Q: The target is ubiquitinyl hydrolase 1 from Triticum, possibly just one domain of it: MFIIFLQINLQQGIHNTNEINKKFEHKNRLDKKDLVMLPVLDCDNVNNREGGRHYWVFNINLRDGRFEVLDSNRKLEDVDLMDTASTIVGAVCQLWRKHYPKQSIEHFQIIDIDVPKQISK

The starting binder is a nanobody: DVQLVESGGGLVQAGGSLRLSCAASGFTFSNYDMYWGRQAPGKGREWVSGIMSIIDIIAYASSVKGRFTISRDNAKNTLYLQMNNLKPEDTALYYCARVDTPRPPIYYWGQGTQVTVSS

Here is the predicted structure of the unmutated complex.
């Protein structure tokens, strides 16, 4: 398992800064991991007058050939969750094509993983 | 006006297959994200799968991954759900939805087609 702390850049589809490229560069051998975990912090300033925070997890599951979404409060039917997940997929695929061109992940589909209990921090 | 009409449901033995169709009219089908959902008797709605309009991204609930396949044919304004290796727990009313993505999101649901899987 390899953890990449998700930058706001990926959640906004930004994939070309030095910081994010360094996390994906070939010397990190993400293509040889079973799972690359991206913790995501959502802030809902527009829909939540209190500016709530919510952590969820996006995985690149290389062993099973899929992207995974793990959210204790939402499913992918939630348009905001699906939109953020899709934006992350787009940015990750661009970085992967650049740094790991021999092992495409562009055919991976997103799986909404059941989280029957809230995630303990 | 938006219309979504599901078909292809029925009674099938466990391990069998069905293909659901959702015929869309009253809007430009190719511009919209489309979902499949289901509702078993006495239970709430469960999202099953989605397909994005702008990016060719497909998503599944974990309970159906590897057994169900969502697809769309924009020339025929039709959404499909191929269901293989059906289980009794897949018994439900299946419906498609058009998802409007500005805030707040708006869902237009069809009336559904019944799928019954016998053991």
């Amino acid at each position: 398992m390899f953890i990449i702390f998700l930058q706001i850049n990926l959640q906004q589809g930004i994939h070309n800064t030095n910081e994010i490229n360094k996390k994906f560069e070939h010397k990190n051998r993400l293509d040889k991991k079973d799972l690359v975990m991206l913790p995501v912090l959502d802030c809902d300033n527009v829909n939540n007058r209190e500016g709530g925070r919510h952590y969820w997890v996006f995985n690149i599951n290389l062993r099973d050939g899929r992207f995974e979404v793990l959210d204790s409060n939402r499913k992918l039917e939630d348009v905001d969750l699906m939109d953020t997940a899709s934006t992350i997929v787009g940015a990750v695929c661009q970085l992967w094509r650049k740094h790991y061109p021999k092992q495409s992940i562009e055919h991976f589909q997103i799986i909404d993983i059941d989280v029957p209990k809230q995630i303990s921090k | 006006d938006v219309q979504l009409v599901e078909s292809g449901g029925g009674l099938v033995q466990a391990g069998g297959s069905l293909r659901l169709s959702c015929a869309a009219s009253g809007f430009t089908f190719s511009n919209y994200d489309m979902y499949w959902g289901r509702q078993a008797p006495g239970k709430g709605r469960e999202w099953v799968s989605g397909i994005m309009s702008i990016i060719d991204i497909i998503a599944y609930a974990s309970s159906v991954k590897g057994r169900f396949t969502i697809s769309r044919d924009n020339a025929k304004n039709t959404l499909y759900l191929q269901m293989n290796n059906l289980k009794p727990e897949d018994t439900a009313l299946y419906y498609c939805a058009r998802v409007d993505t500005p805030r707040p999101p708006i869902y237009y649901w069809g009336q559904g087609t019944q799928v019954t899987v016998s053991s």

Where is the site?

A: It spans target helix residues such as M82, D83, S86 and V89, strand residues including Q12, Q109 and I110, and loop residues such as L10, E77 and E106. Numbering is sequential along each chain, with no antibody scheme. All structures and binding effects here are computed, not measured.

Q: Evaluate I58T in the binder's CDR2: better binder, worse binder, or equivalent?

A: Worse, by prediction. Threonine keeps isoleucine's branching but is smaller and more polar. Neither the start nor this design has a reliable placement on the target, so contacts cannot explain the result.

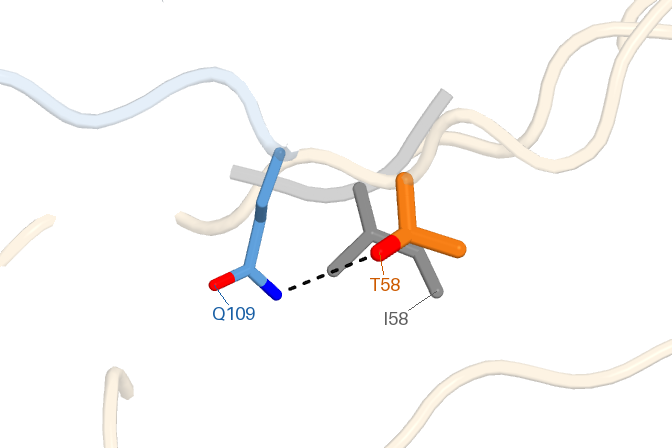
I58T near target Q109, with the old side chain gray, the new one orange and target residues blue. Each close-up shows one of several predicted models, with close polar atoms joined by dashes; the discussion ignores those that don't recur across predictions.

Q: Does P102G in CDR3 favour binding or disfavour it?

A: It is predicted to disfavour it. Glycine frees a backbone that proline restrains, which may make the loop costlier to order.

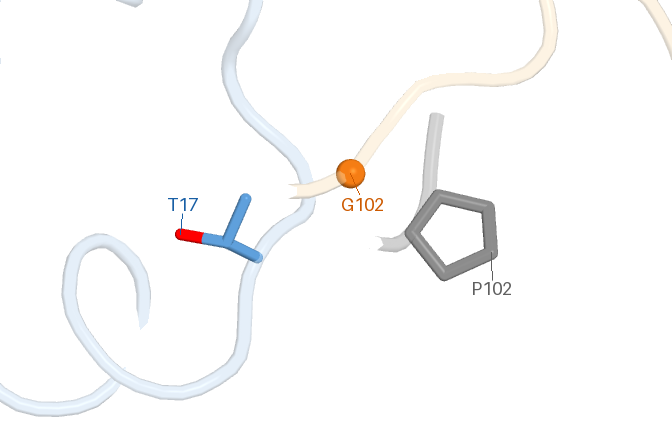
P102G near target T17, with the old binder laid onto the new pose.

Q: After P105W, does the binder attach better?

A: No, it is expected to attach less well. A large aromatic replaces a compact CDR3 ring, without settling where the binder sits.

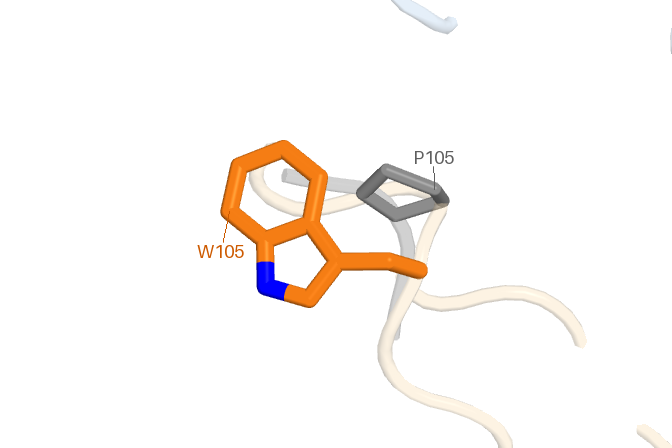
P105W, old binder overlaid on the new pose, with no target residue close enough to draw.

Q: True or false: D56Y would boost affinity.

A: False; predicted affinity goes down. CDR2 trades a negative charge for a bulky ring, with no dependable contacts to interpret.

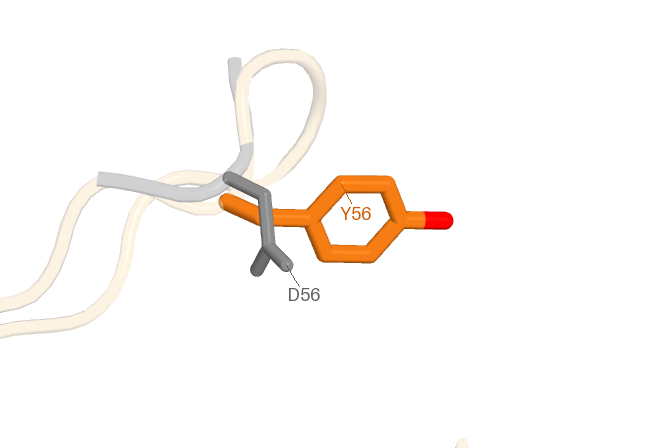
D56Y in overlay, with no target residue close enough to draw.

Q: How does Y35F in CDR1 rate?

A: As a worse binder in the modelling. Only the hydroxyl is removed, which suggests that this hydrogen-bonding group is useful.

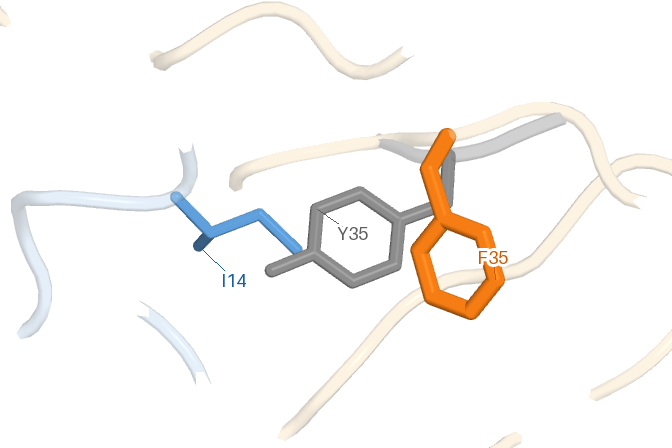
Y35F in overlay, near target I14.

Q: Does T101G favour binding?

A: The prediction goes against it. Removing this CDR3 side chain might loosen the loop, though the placement is too uncertain to tell.

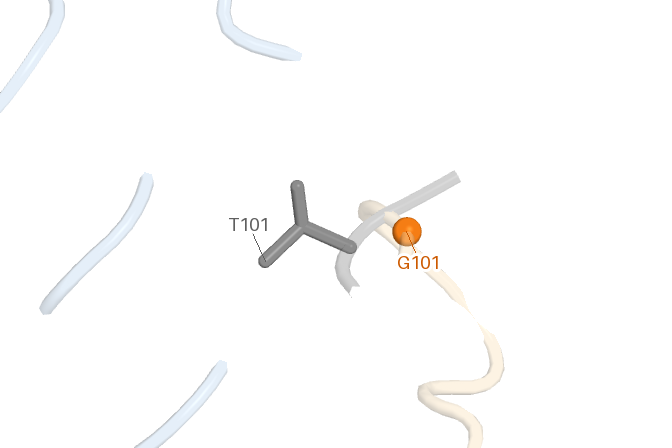
T101G in overlay, with no target residue within drawing range.

Q: Could you say whether I58Y improves attachment?

A: Modelled attachment is poorer. An aromatic ring in place of the branched hydrocarbon leaves the pose unresolved.

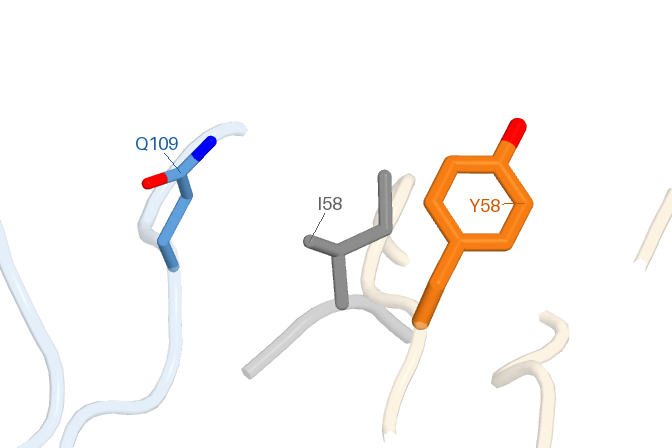
I58Y beside target Q109.

Q: True or false: R103Y in CDR3 would raise affinity.

A: False; computed affinity falls. Tyrosine lacks arginine's charge and flexibility, and either might matter.

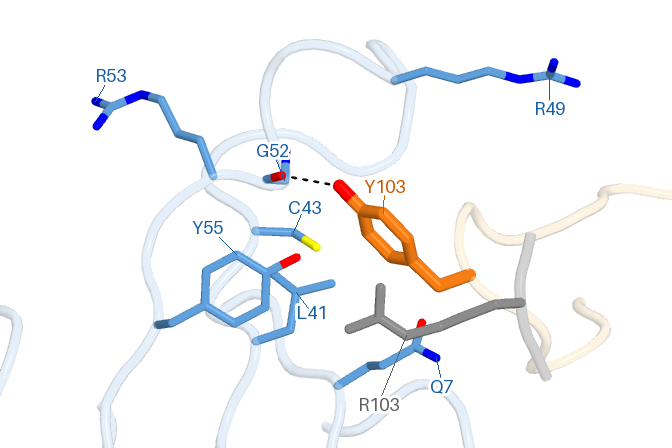
R103Y in overlay, with target residues including Q7, L41 and Y55.

Q: Is R103K better, worse or equivalent?

A: Predicted to be worse. Lysine stays positive, so charge alone seems unable to stand in for arginine's flat guanidinium group.

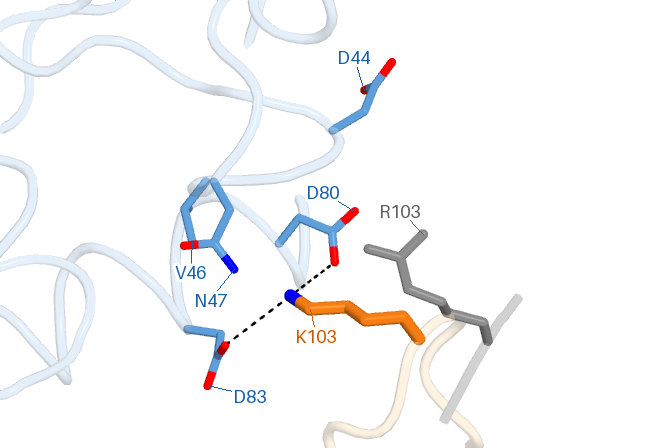
R103K with target residues including D44, D80 and D83.

Q: Does R103L help binding or hinder it?

A: It is expected to hinder it. Leucine offers only hydrocarbon, and like tyrosine and lysine it may lack the shape or hydrogen bonding that arginine supplies.

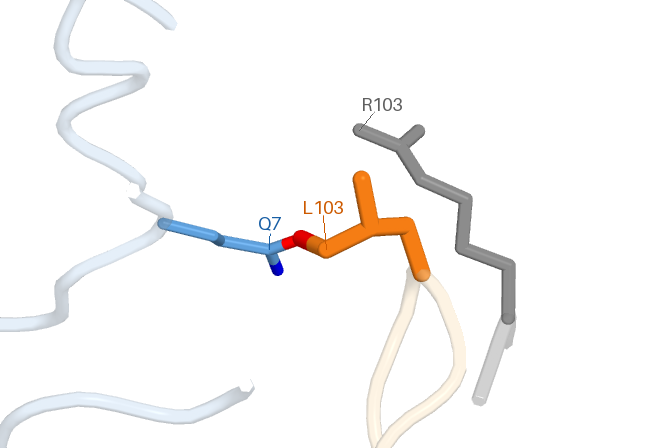
R103L in overlay, near target Q7.

Q: Does the binder hold on better with I57Q?

A: No, its predicted hold weakens. A polar amide replaces a hydrophobic CDR2 side chain, hinting that nonpolar character matters there.

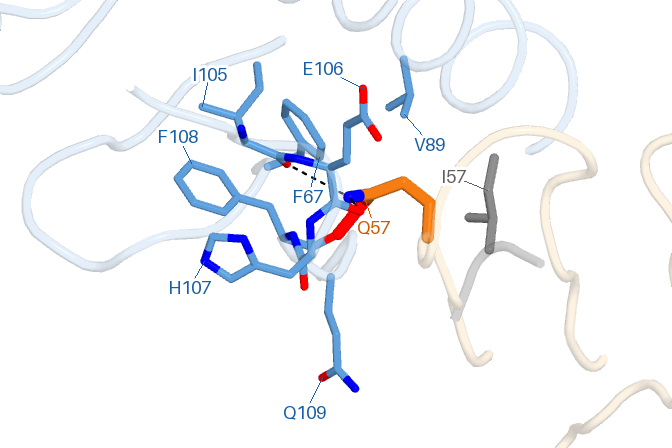
I57Q with target residues including F67, V89 and E106.

Q: True or false: Y107R would increase affinity.

A: False; modelled affinity drops. CDR3 exchanges an aromatic ring for a positive charge, but no trustworthy pose shows why that hurts.

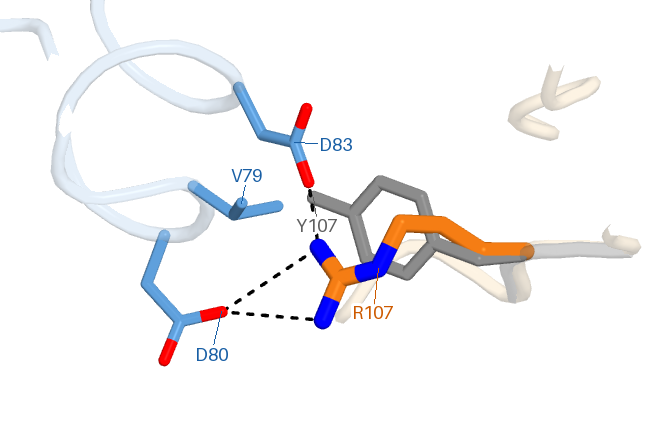
Y107R in overlay, with target V79, D80 and D83.

Q: How would you evaluate I58W?

A: As a worse binder, by prediction. Tryptophan adds considerable bulk and, like tyrosine here, yields no convincing placement.

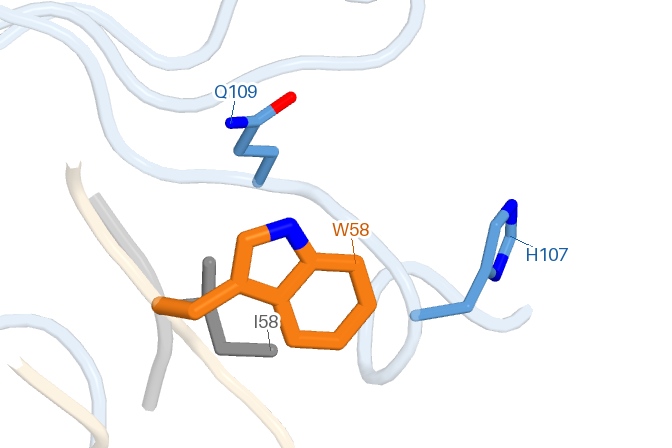
I58W beside target H107 and Q109.

Q: Does A59S in CDR2 favour binding or disfavour it?

A: It disfavours it in the modelling. Serine adds a hydroxyl, which can be costly to bury, though its surroundings are uncertain. The start remains the best design so far.

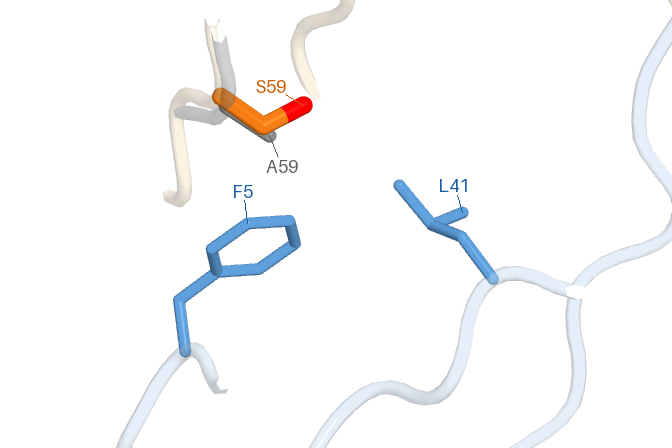
A59S in overlay, with target F5 and L41.

Q: After M52L in CDR2, does the binder attach better?

A: Yes, it is predicted to attach better. With methionine there is no reliable pose, whereas leucine rests against target M82 on a helix. Leucine is similarly hydrophobic but branched and less flexible, so it may settle more readily against that nonpolar side chain. This becomes the best design so far, and M52L is carried forward.

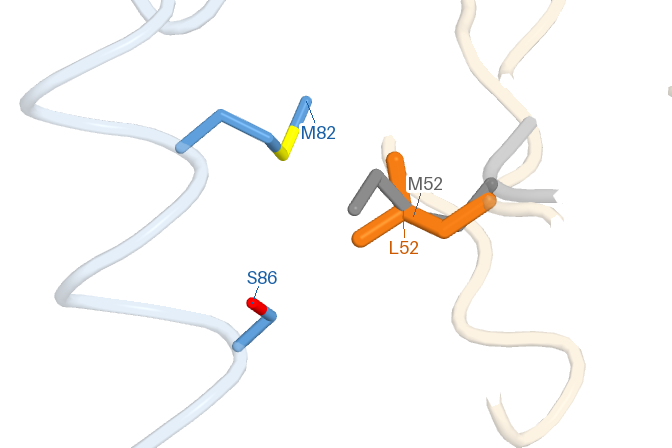
M52L with target M82 and S86.

Q: True or false: adding I58T to that design would boost affinity.

A: False; predicted affinity falls steeply. Binder I58 lies against target Q109 and forms a backbone-to-backbone hydrogen bond with target I110. With threonine, the binder can no longer be placed with confidence. This arrangement may depend on isoleucine's packing against the strand. The best design so far still carries M52L alone.

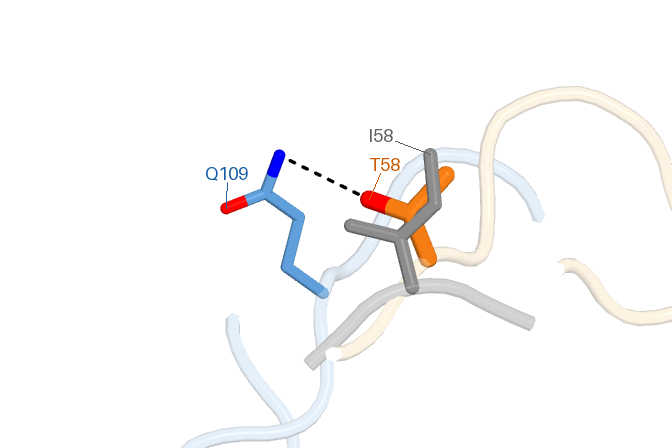
I58T beside target Q109.

Q: Evaluate I55G in CDR2: better, worse or equivalent?

A: A far better binder, by prediction. Binder I55 has no consistent target contact, and glycine only grazes target E106, but the pose shifts. Binder L52 leaves target M82 for S86 and V89. Binder Y35 gives up packing against target E77 and gains a hydrogen bond to target D83, while binder I57 loses contact with target S86.

Glycine permits backbone angles that isoleucine resists, so it plausibly lets CDR2 turn in a way that seats other residues better. The best design so far now carries M52L and I55G.

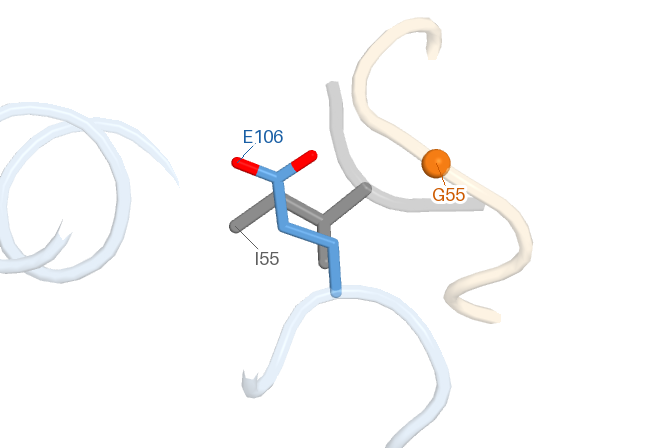
I55G near target E106, with the old binder laid onto the new pose.

Q: On that background, does I58T favour binding or disfavour it?

A: It is predicted to favour it. The backbone hydrogen bond to target I110 survives, although position 58 stops packing against target Q109 and binder A59 loses contact with target I110. Those losses do not explain a gain.

One possibility is that the shifted pose no longer needs isoleucine's packing, and threonine suits an extended backbone while tolerating water better. The same mutation fares worse in both designs lacking G55, so its value depends on context. I58T joins the best design so far.

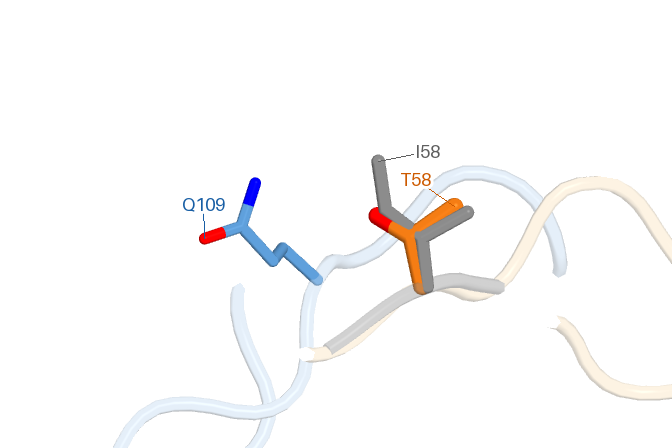
I58T with target Q109.

Q: Could you say whether R103Q makes the binder attach better?

A: No, it is expected to attach far less well. Arginine lies along target L10, Q11, Q12 and G13, and glutamine touches the same stretch, so the contacts leave the drop unexplained. Arginine's particular combination of reach, charge and shape may matter, which would also fit the tyrosine, lysine and leucine results. R103 stays.

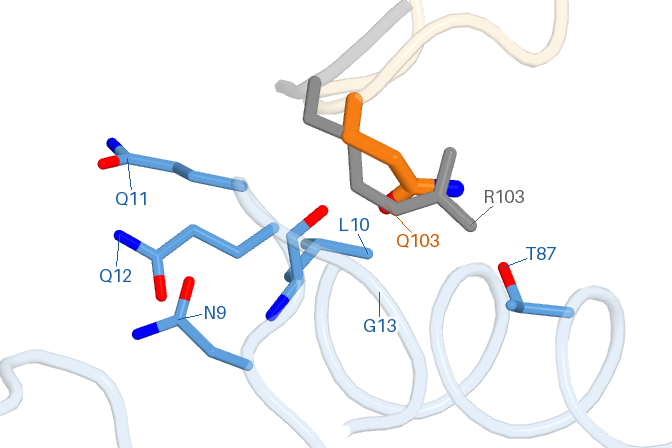
R103Q with target N9, L10, Q11, Q12, G13 and T87.

Q: Which design is best overall?

A: The one carrying M52L, I55G and I58T. It has a confidently modelled interface and is predicted to bind far better than the start: DVQLVESGGGLVQAGGSLRLSCAASGFTFSNYDMYWGRQAPGKGREWVSGILSIGDITAYASSVKGRFTISRDNAKNTLYLQMNNLKPEDTALYYCARVDTPRPPIYYWGQGTQVTVSS

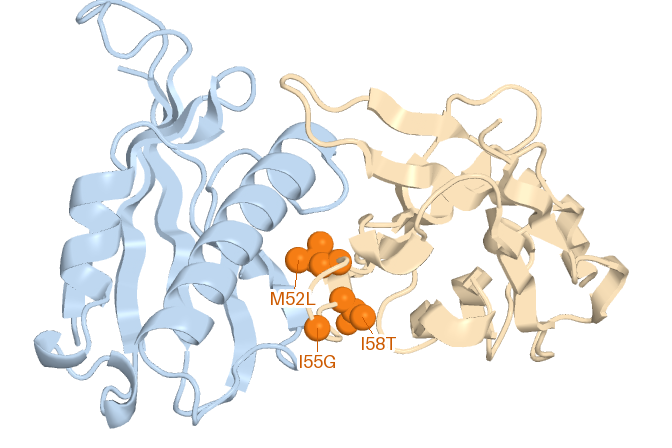
The whole final complex, with the target pale blue, the binder pale orange and side chains that differ from the start as orange spheres.

Q: What does this target want from a binder?

A: The predictions favour a CDR2 that combines hydrophobic packing with backbone pairing. Binder L52 meets target S86 and V89, binder I54 meets target C93, R97 and E106, and binder I57 nestles against target F67, V89, E106 and I110. The backbones of binder D56 and T58 hydrogen-bond to those of target E106 and I110, respectively. Glycine is favoured at binder position 55, and threonine at 58 only alongside it.

Target D83 takes hydrogen bonds from binder Y35 and Y107, which argues for keeping both tyrosines. Beside it, target M82 is covered by binder Y35, W47 and A59. The binder's framework also contributes Y60 against target Q109, and A61 and S62 at target E77. In CDR3, R103, P104 and P105 cover the target stretch from L10 to G13.

The predictions advise against replacing binder R103, even with lysine, making 57 or 59 polar, or putting large aromatics at 56, 58 or 105. Glycine is disfavoured at 101 and 102, so flexibility is no general remedy. Most of these cautions come from designs with uncertain poses, and as I58T shows, a preference can reverse when the binder sits differently.